# Minibinder interface review: a bacterial DUF3791 domain-containing protein

Target, a DUF3791 domain-containing protein: MKCWSEEQKALTRTIIRNVDIVAFSFSLTGINKGCTLDHLDGRFGYIKLEDALSDCFRVYEYEHDSLQATYETLELLIEDGWKVST

Starting binder: MKKSLEELREELEEIIYKNFAENMKEDLKLYVKFKGIKTEEEAKKLFQSIEEFLILRYGDIFSPEILERMMKSVKEELEKILRQ

Predicted structure:
């Protein structure tokens, strides 16, 4: 099966839908760009605090900050294979 | 050996705390503005949610002392923001 678990999807919904500021403002990886996301295909990205607050589901590539994708809804972002990094 | 494991852990926690406090300064301002948080009651609810998430994600990783410092930093910054 090539999808995240229901628990990982639920965590992603909780963090992003509620805009959990800890997830957006603090990262153990050092440089804080937003809430980091892992893709099923190995891509690493993030969603910005301001975008999440505005219901804009834009995913940027972590290293180069290029826009990778924009989704109409959080569910579409999750369906495309993204989850919050944990 | 120049440093014990305990000394290395304490140094790492201090670096993490400082990064948390600095990042939260700007992001709390943005959050409060977007959510329209203006009263002490609203700020208390935000503080409680931050506390719950910190404990949920990091309660088994960080010492109670560093978690308390993080929570105090958030409280102080929220109070500062509301005075503006």
């Amino acid at each position: 099966m090539k999808c995240w678990s229901e628990e990982q999807k639920a965590l992603t919904r909780t963090i992003i839908r509620n805009v959990d500021i800890v997830a957006f403002s603090f990262s153990l990886t050092g440089i804080n760009k937003g809430c980091t996301l892992d893709h099923l295909d190995g891509r690493f990205g993030y969603i910005k605090l301001e975008d999440a607050l505005s219901d804009c589901f834009r995913v940027y590539e972590y290293e180069h900050d290029s826009l990778q994708a924009t989704y109409e809804t959080l569910e579409l972002l999750i369906e495309d294979g993204w989850k919050v990094s944990t | 050996m120049k440093k014990s494991l305990e000394e290395l852990r304490e140094e790492l926690e201090e670096i993490i705390y400082k990064n948390f406090a600095e990042n939260m300064k700007e992001d709390l301002k943005l959050y409060v503005k977007f959510k329209g948080i203006k009263t002490e009651e609203e700020a208390k609810k935000l503080f409680q949610s931050i506390e719950e998430f910190l404990i949920l994600r990091y309660g088994d990783i960080f010492s109670p002392e560093i978690l308390e410092r993080m929570m105090k930093s958030v409280k102080e910054e929220l109070e500062k923001i509301l005075r503006q």

Every structure and binding outcome here is a model's prediction, not a measurement.

## Around the target's F26 loop

The first variant, F62H, replaces a binder loop residue that rests against target F26. It is predicted to weaken binding greatly. H62 only grazes target L28, and binder I16 also loses F26, suggesting that a polar ring is a poor partner for this hydrophobic spot.

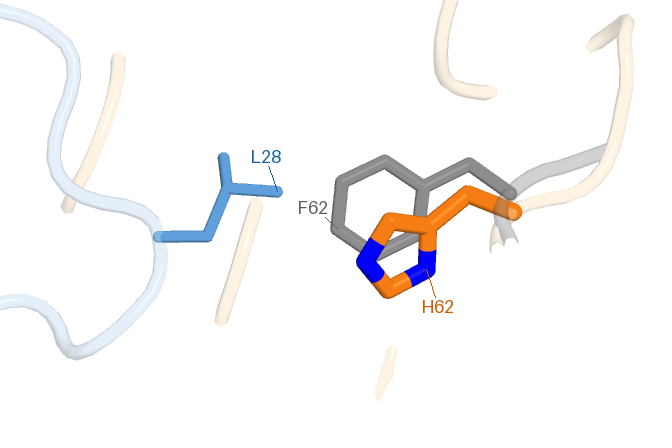
F62H near target L28, with the old binder laid onto the new pose; the old side chain is gray, the new one orange and the target's residues blue. Each close-up shows one of several predicted models, with close polar atoms joined by dashes; the text goes by what most predictions agree on, which may be fewer bonds.

I16V shortens a side chain in binder helix 1 that also touches target F26. The prediction is essentially unchanged, and the starting design remains the baseline. Valine still reaches F26, so the missing methyl group seems dispensable.

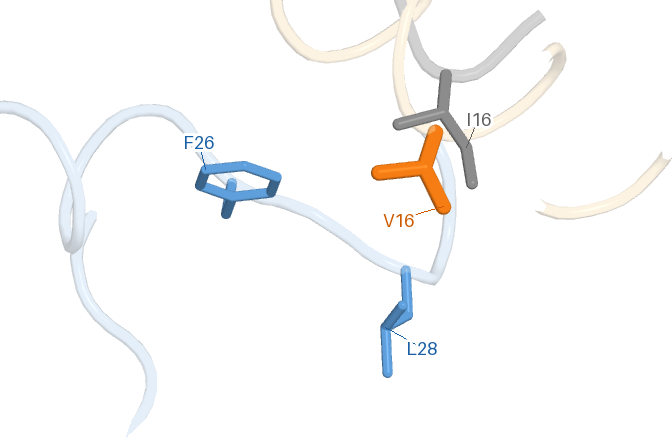
I16V with target F26 and L28.

I16V+D27L adds a substitution at an aspartate that lies against target I21, S25 and L49 and hydrogen-bonds to S25. The pair comes out behind in the prediction. Leucine adds contact with target F24 but cannot hydrogen-bond, while V16 now only brushes F26. Since I16V alone is neutral, the lost polar bond is the likelier cause.

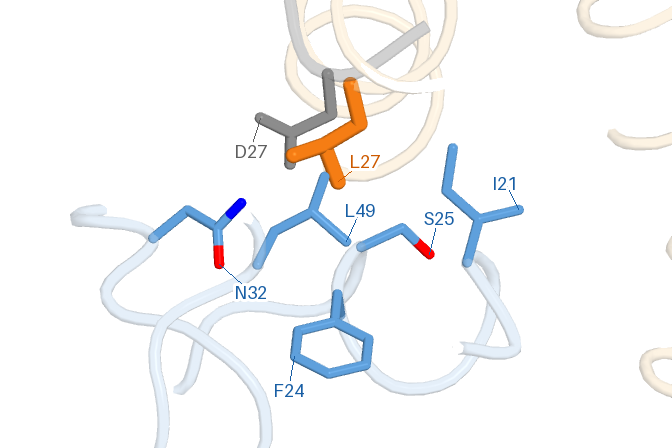
D27L among target I21, F24, S25, N32 and L49.

## The binder's helical face

L28Y+L30I alters helix 1 where L28 meets target I21 and L30 meets target L49, E50 and L53. This variant is far inferior by the score. Y28 keeps I21, while I30 no longer reaches L53. Either the bulky tyrosine or the lost contact could be responsible.

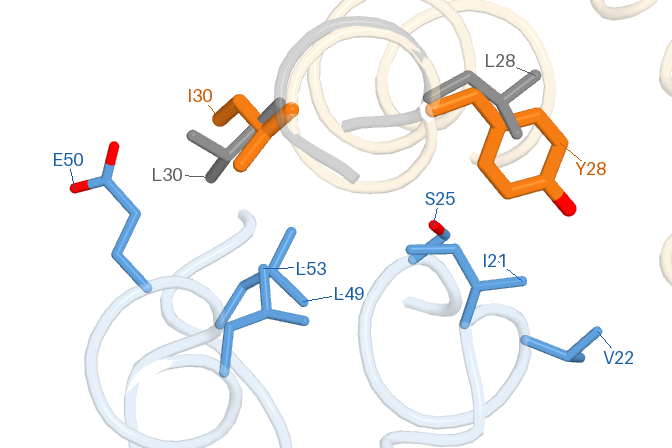
L28Y+L30I with target I21, V22, S25, L49, E50 and L53.

Y31H+Y58I replaces both Y31, which covers target V19, I21 and L53, and Y58 in helix 2, which touches target F26 and L28. Predicted binding falls sharply. The model finds no reliable placement for the binder. Losing broad aromatic surfaces may explain this, but the substitutions cannot be separated.

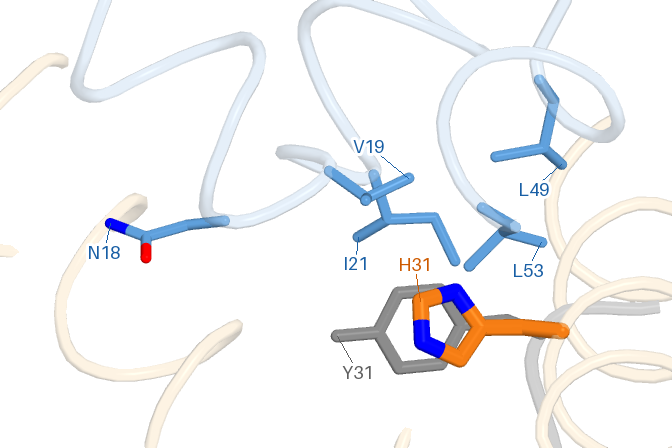
Y31H with target N18, V19, I21, L49 and L53.

In N23R+K35L, the original asparagine hydrogen-bonds to the target's S25 backbone and touches its N32, while the lysine just skims target L53. The variant comes out far behind in the prediction. Its docking is too uncertain to read contacts from, though arginine may be too long to reproduce the backbone bond.

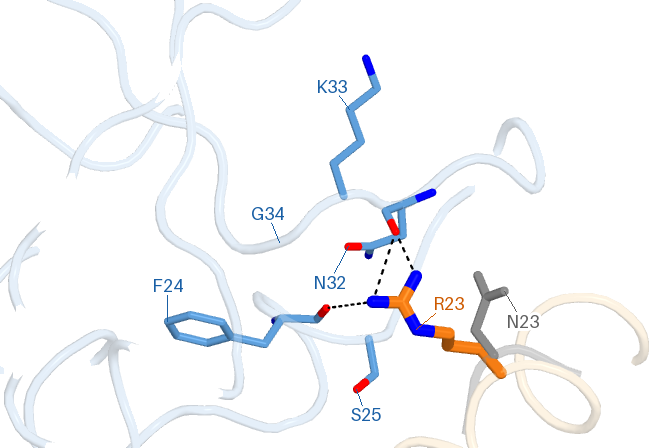
N23R near target F24, S25, N32, K33 and G34.

R57K+F62W changes an arginine in faint contact with target I15 and A23, along with the phenylalanine on target F26. Binding is predicted to weaken. K57 finds no stable partner, W62 only brushes target L28, and helix 1 loses some of its hold on target I21 and S25. As with histidine, a different ring at position 62 may unsettle the pose.

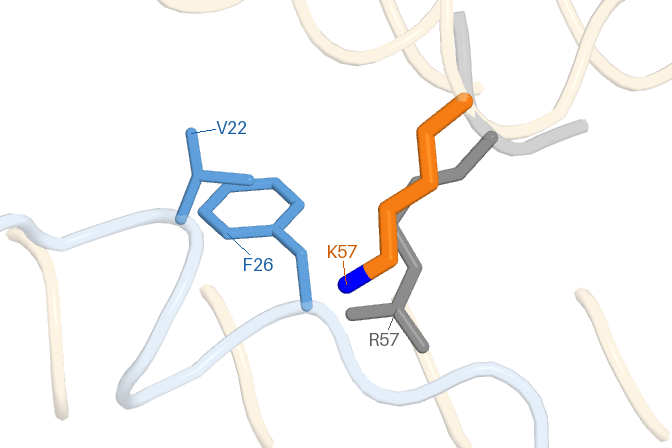
R57K with target V22 and F26, with the old binder laid onto the new pose.

## Beside target D20 and the neighbouring loop

F20R+F53N removes the phenylalanines that sit against target F26 and target D20 and V22, respectively. It comes out ahead in the prediction and becomes the baseline. R20 keeps F26 and hydrogen-bonds to the target's S27 backbone, while N53 hydrogen-bonds to D20 and retains V22. Binder N19 and N23 gain bonds to the target's G30 backbone, although I16 loses F26, and D27 and L28 lose target I21. The new polar pairings plausibly outweigh that lost packing.

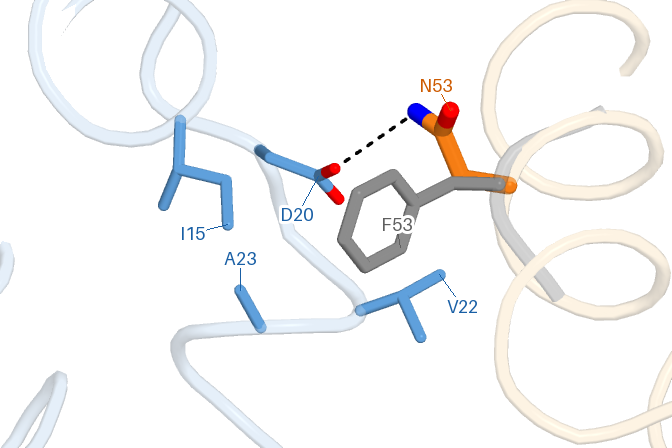
F53N with target I15, D20, V22 and A23.

I50Q+Y58F acts on helix 2, where I50 contacts target I21 and Y58 contacts target V22 and F26. The variant is far inferior by the score. No dependable pose emerges. A polar amide beside I21 could be costly, but so could losing the tyrosine hydroxyl.

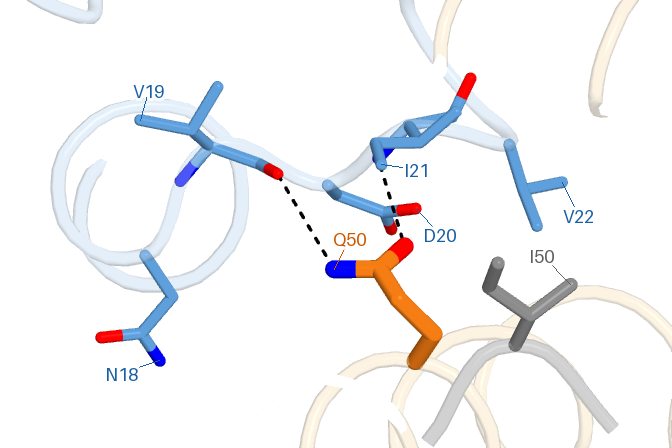
I50Q near target N18, V19, D20, I21 and V22.

R20F+L30I replaces the arginine touching target F26 and the S27 backbone, and the leucine on target L49 and E50. It is predicted to strengthen binding, and the baseline now carries L30I+F53N. F20 lies against target S25 and F26, and I30 keeps the leucine's partners. Binder I16 regains F26, and D27 and L28 regain target I21, while the bonds to target G30 disappear. Restored packing probably helps, though neither substitution is isolated. The reversal also suggests that N53 drove the previous gain.

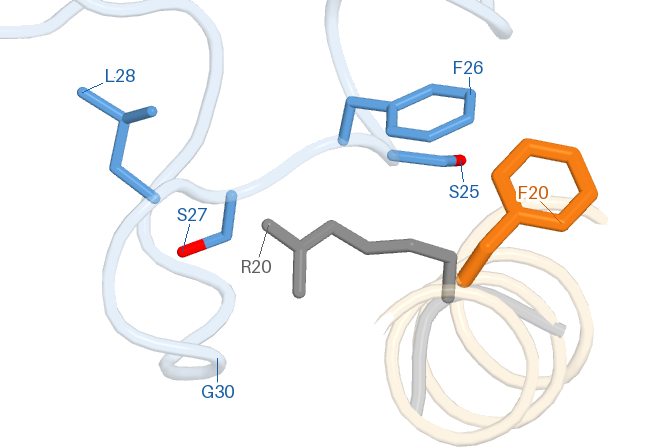
R20F with target S25, F26, S27, L28 and G30.

K35G+N53D changes the lysine at the edge of target L53 and the asparagine bonded to target D20. The prediction puts it far behind. G35 makes no lasting contact, and D53 keeps target V22 but brings a negative charge close to D20. Repulsion is a likely cause, and glycine may also destabilize helix 1.

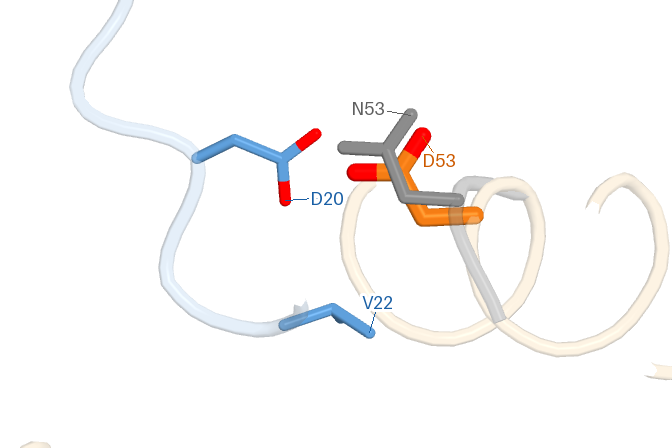
N53D with target D20 and V22.

## The patch between target I21 and L53

L28Y on its own replaces the leucine touching target I21. It is predicted to weaken binding severely. Tyrosine still meets I21, so the contacts do not explain the drop, though the larger ring may fit poorly. This substitution could account for the earlier L28Y+L30I result.

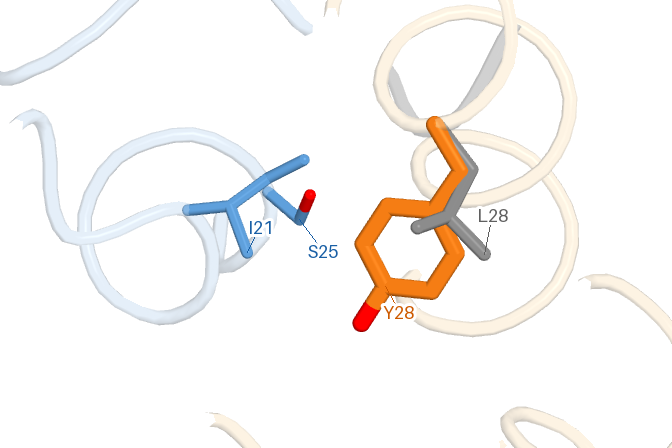
L28Y with target I21 and S25.

I30L+Y31L restores leucine where I30 touches target L49 and E50, and replaces the tyrosine spanning target V19, I21 and L53. The variant is far inferior by the score. L30 reaches L53, but L31 keeps only I21, and binder L28 loses that same partner. Leucine probably cannot cover the tyrosine's footprint, although undoing L30I may contribute.

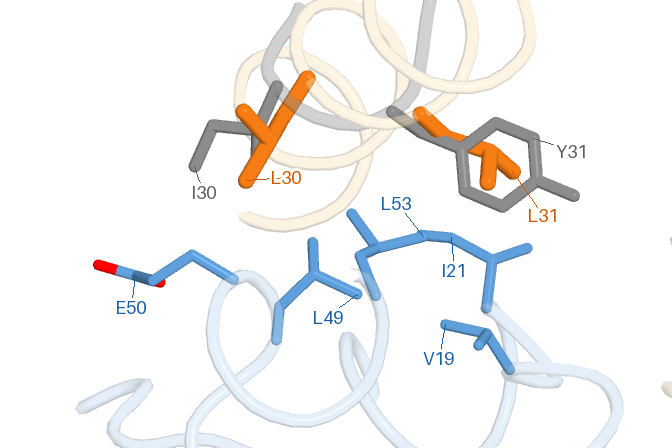
I30L+Y31L with target V19, I21, L49, E50 and L53.

L28Y+F34L pairs the substitution beside target I21 with one at a phenylalanine resting on target L53 and S54. It comes out far behind in the prediction. Y28 retains I21, and L34 contacts target E50 and L53. Because L28Y alone produces a large drop, this says little about F34L.

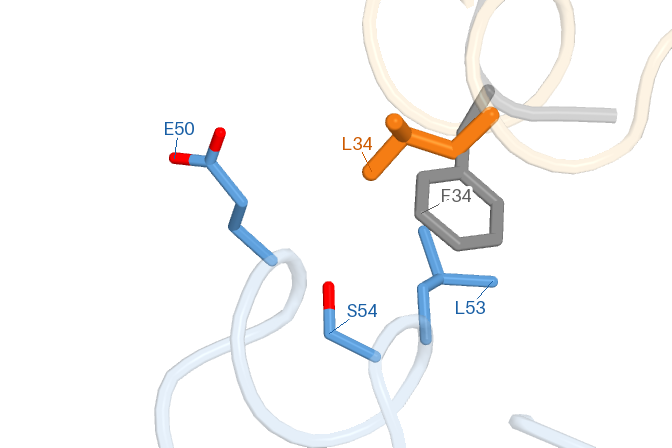
F34L with target E50, L53 and S54.

N23S+F34E replaces the asparagine that touches target S25 and N32 and bonds to the S25 backbone, plus the ring on target L53 and S54. Predicted binding weakens. Serine preserves the backbone bond but loses the packing, and binder E26 no longer bonds to N32. E34 keeps only L53, where a charged group is probably a poor match. Either substitution may contribute.

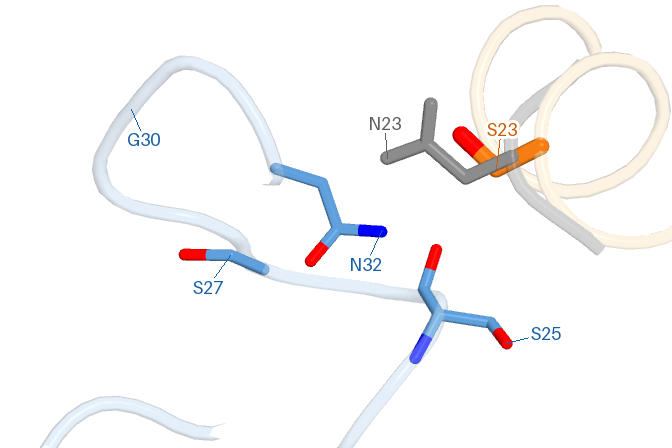
N23S with target S25, S27, G30 and N32.

Y31H+F34S shrinks both rings on target L53, the first also touching target V19 and I21, the second target S54. It falls far behind by the score. H31 loses L53, S34 loses S54, and binder I50 slips off target V22. Smaller polar side chains likely leave this hydrophobic patch poorly covered.

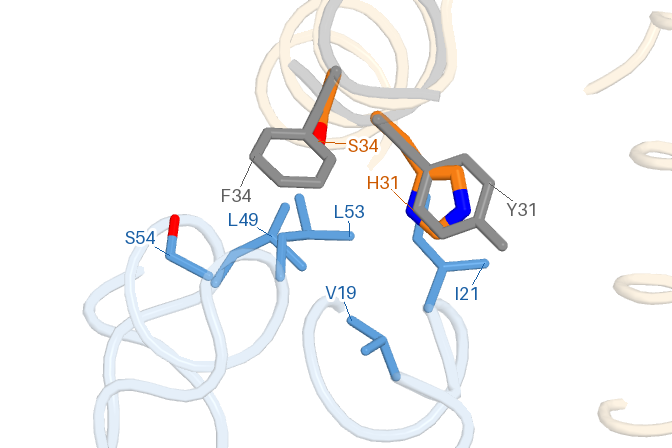
Y31H+F34S with target V19, I21, L49, L53 and S54.

## Between target F24, S25 and N32

D27N replaces an aspartate that, in this baseline, touches target I21 and L49 and hydrogen-bonds to target S25 and N32. The variant is superior by the score and becomes the baseline. N27 retains these contacts and adds a hydrogen bond to the target's F24 backbone, while binder M24 gains target V22. The likely advantage is that an amide can donate a hydrogen bond and brings no charge to these hydrophobic neighbours.

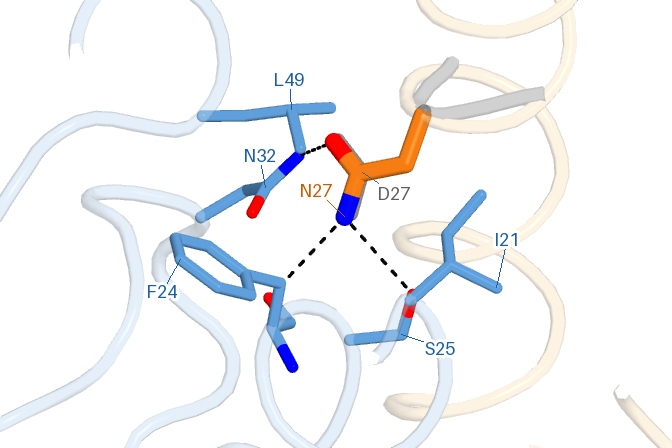
D27N with target I21, F24, S25, N32 and L49.

N27D+I30R reverts the asparagine bonded to target F24, S25 and N32, and replaces the isoleucine on target L49 and E50. It is predicted to weaken binding greatly. The F24 backbone bond disappears, while R30 keeps its neighbours and forms a salt bridge with E50. The reversion presumably explains some of the loss, and the salt bridge does not make up for it.

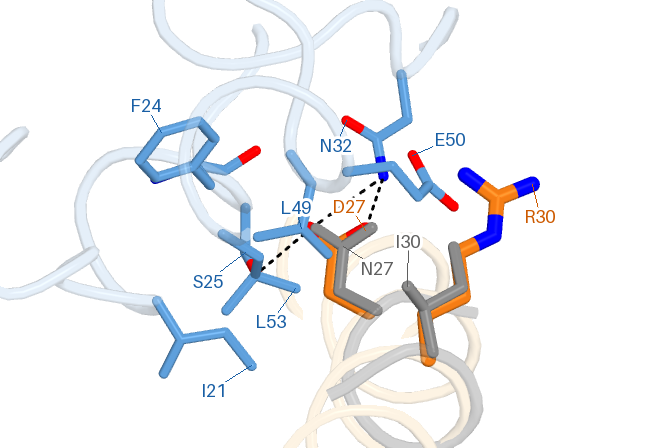
N27D+I30R with target I21, F24, S25, N32, L49, E50 and L53.

N27L replaces the same hydrogen-bonding asparagine, which also lies against target I21 and L49. It comes out behind in the prediction. Leucine fits against target I21, F24, S25 and L49 but gives up the polar bonds, and binder E26 loses its bond to target N32. As with D27L, hydrophobic contact alone appears insufficient here.

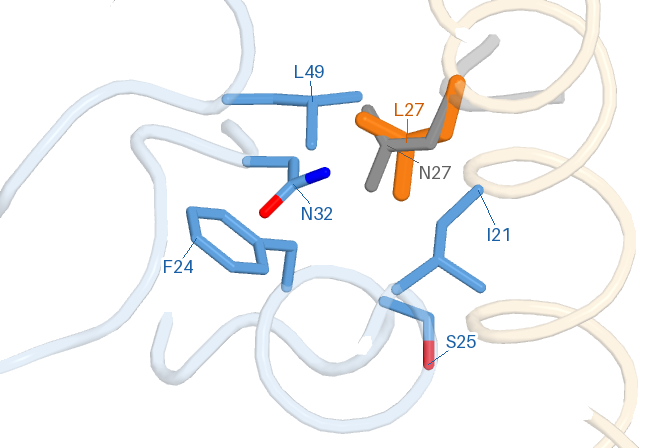
N27L with target I21, F24, S25, N32 and L49.

## The complex as a whole

The best design carries D27N+L30I+F53N. It comes out far ahead of the start in the prediction, with a confidently modelled interface.

Final binder: MKKSLEELREELEEIIYKNFAENMKENLKIYVKFKGIKTEEEAKKLFQSIEENLILRYGDIFSPEILERMMKSVKEELEKILRQ

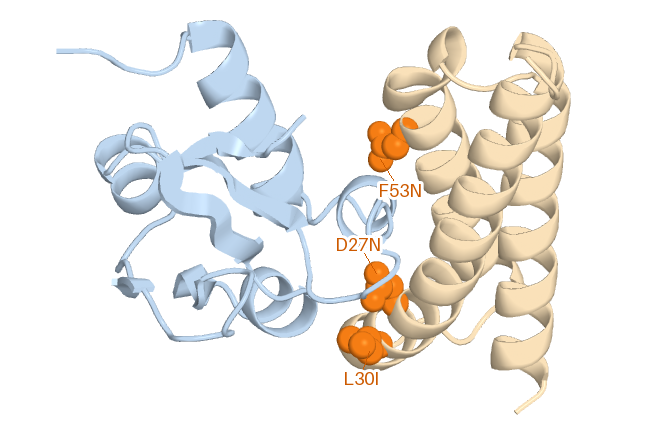
The final complex, with the target pale blue, the binder pale orange and side chains that differ from the start shown as orange spheres.

## What the predictions favor

The predictions favor broad hydrophobic coverage with precisely placed neutral amides. Binder L28, Y31 and I50 gather around target I21, while Y31 and F34 cover target L53 and I30 meets target L49 and E50. Target F26 is surrounded by binder I16, F20, Y58, F62 and M70, with valine tolerated at position 16.

Among the polar positions, the clearest preference is for asparagine at binder position 27, bonding to target F24, S25 and N32. Asparagine also appears to suit position 53, beside target D20 and V22, and position 23, at the target's S25 backbone, although both inferences come from paired substitutions.

Single substitutions argue against tyrosine at binder position 28, histidine at 62, and leucine or aspartate at 27. Paired variants also caution against a negative charge facing target D20, smaller or polar replacements for binder Y31 and F34, and counting on a salt bridge to target E50 to offset losses elsewhere.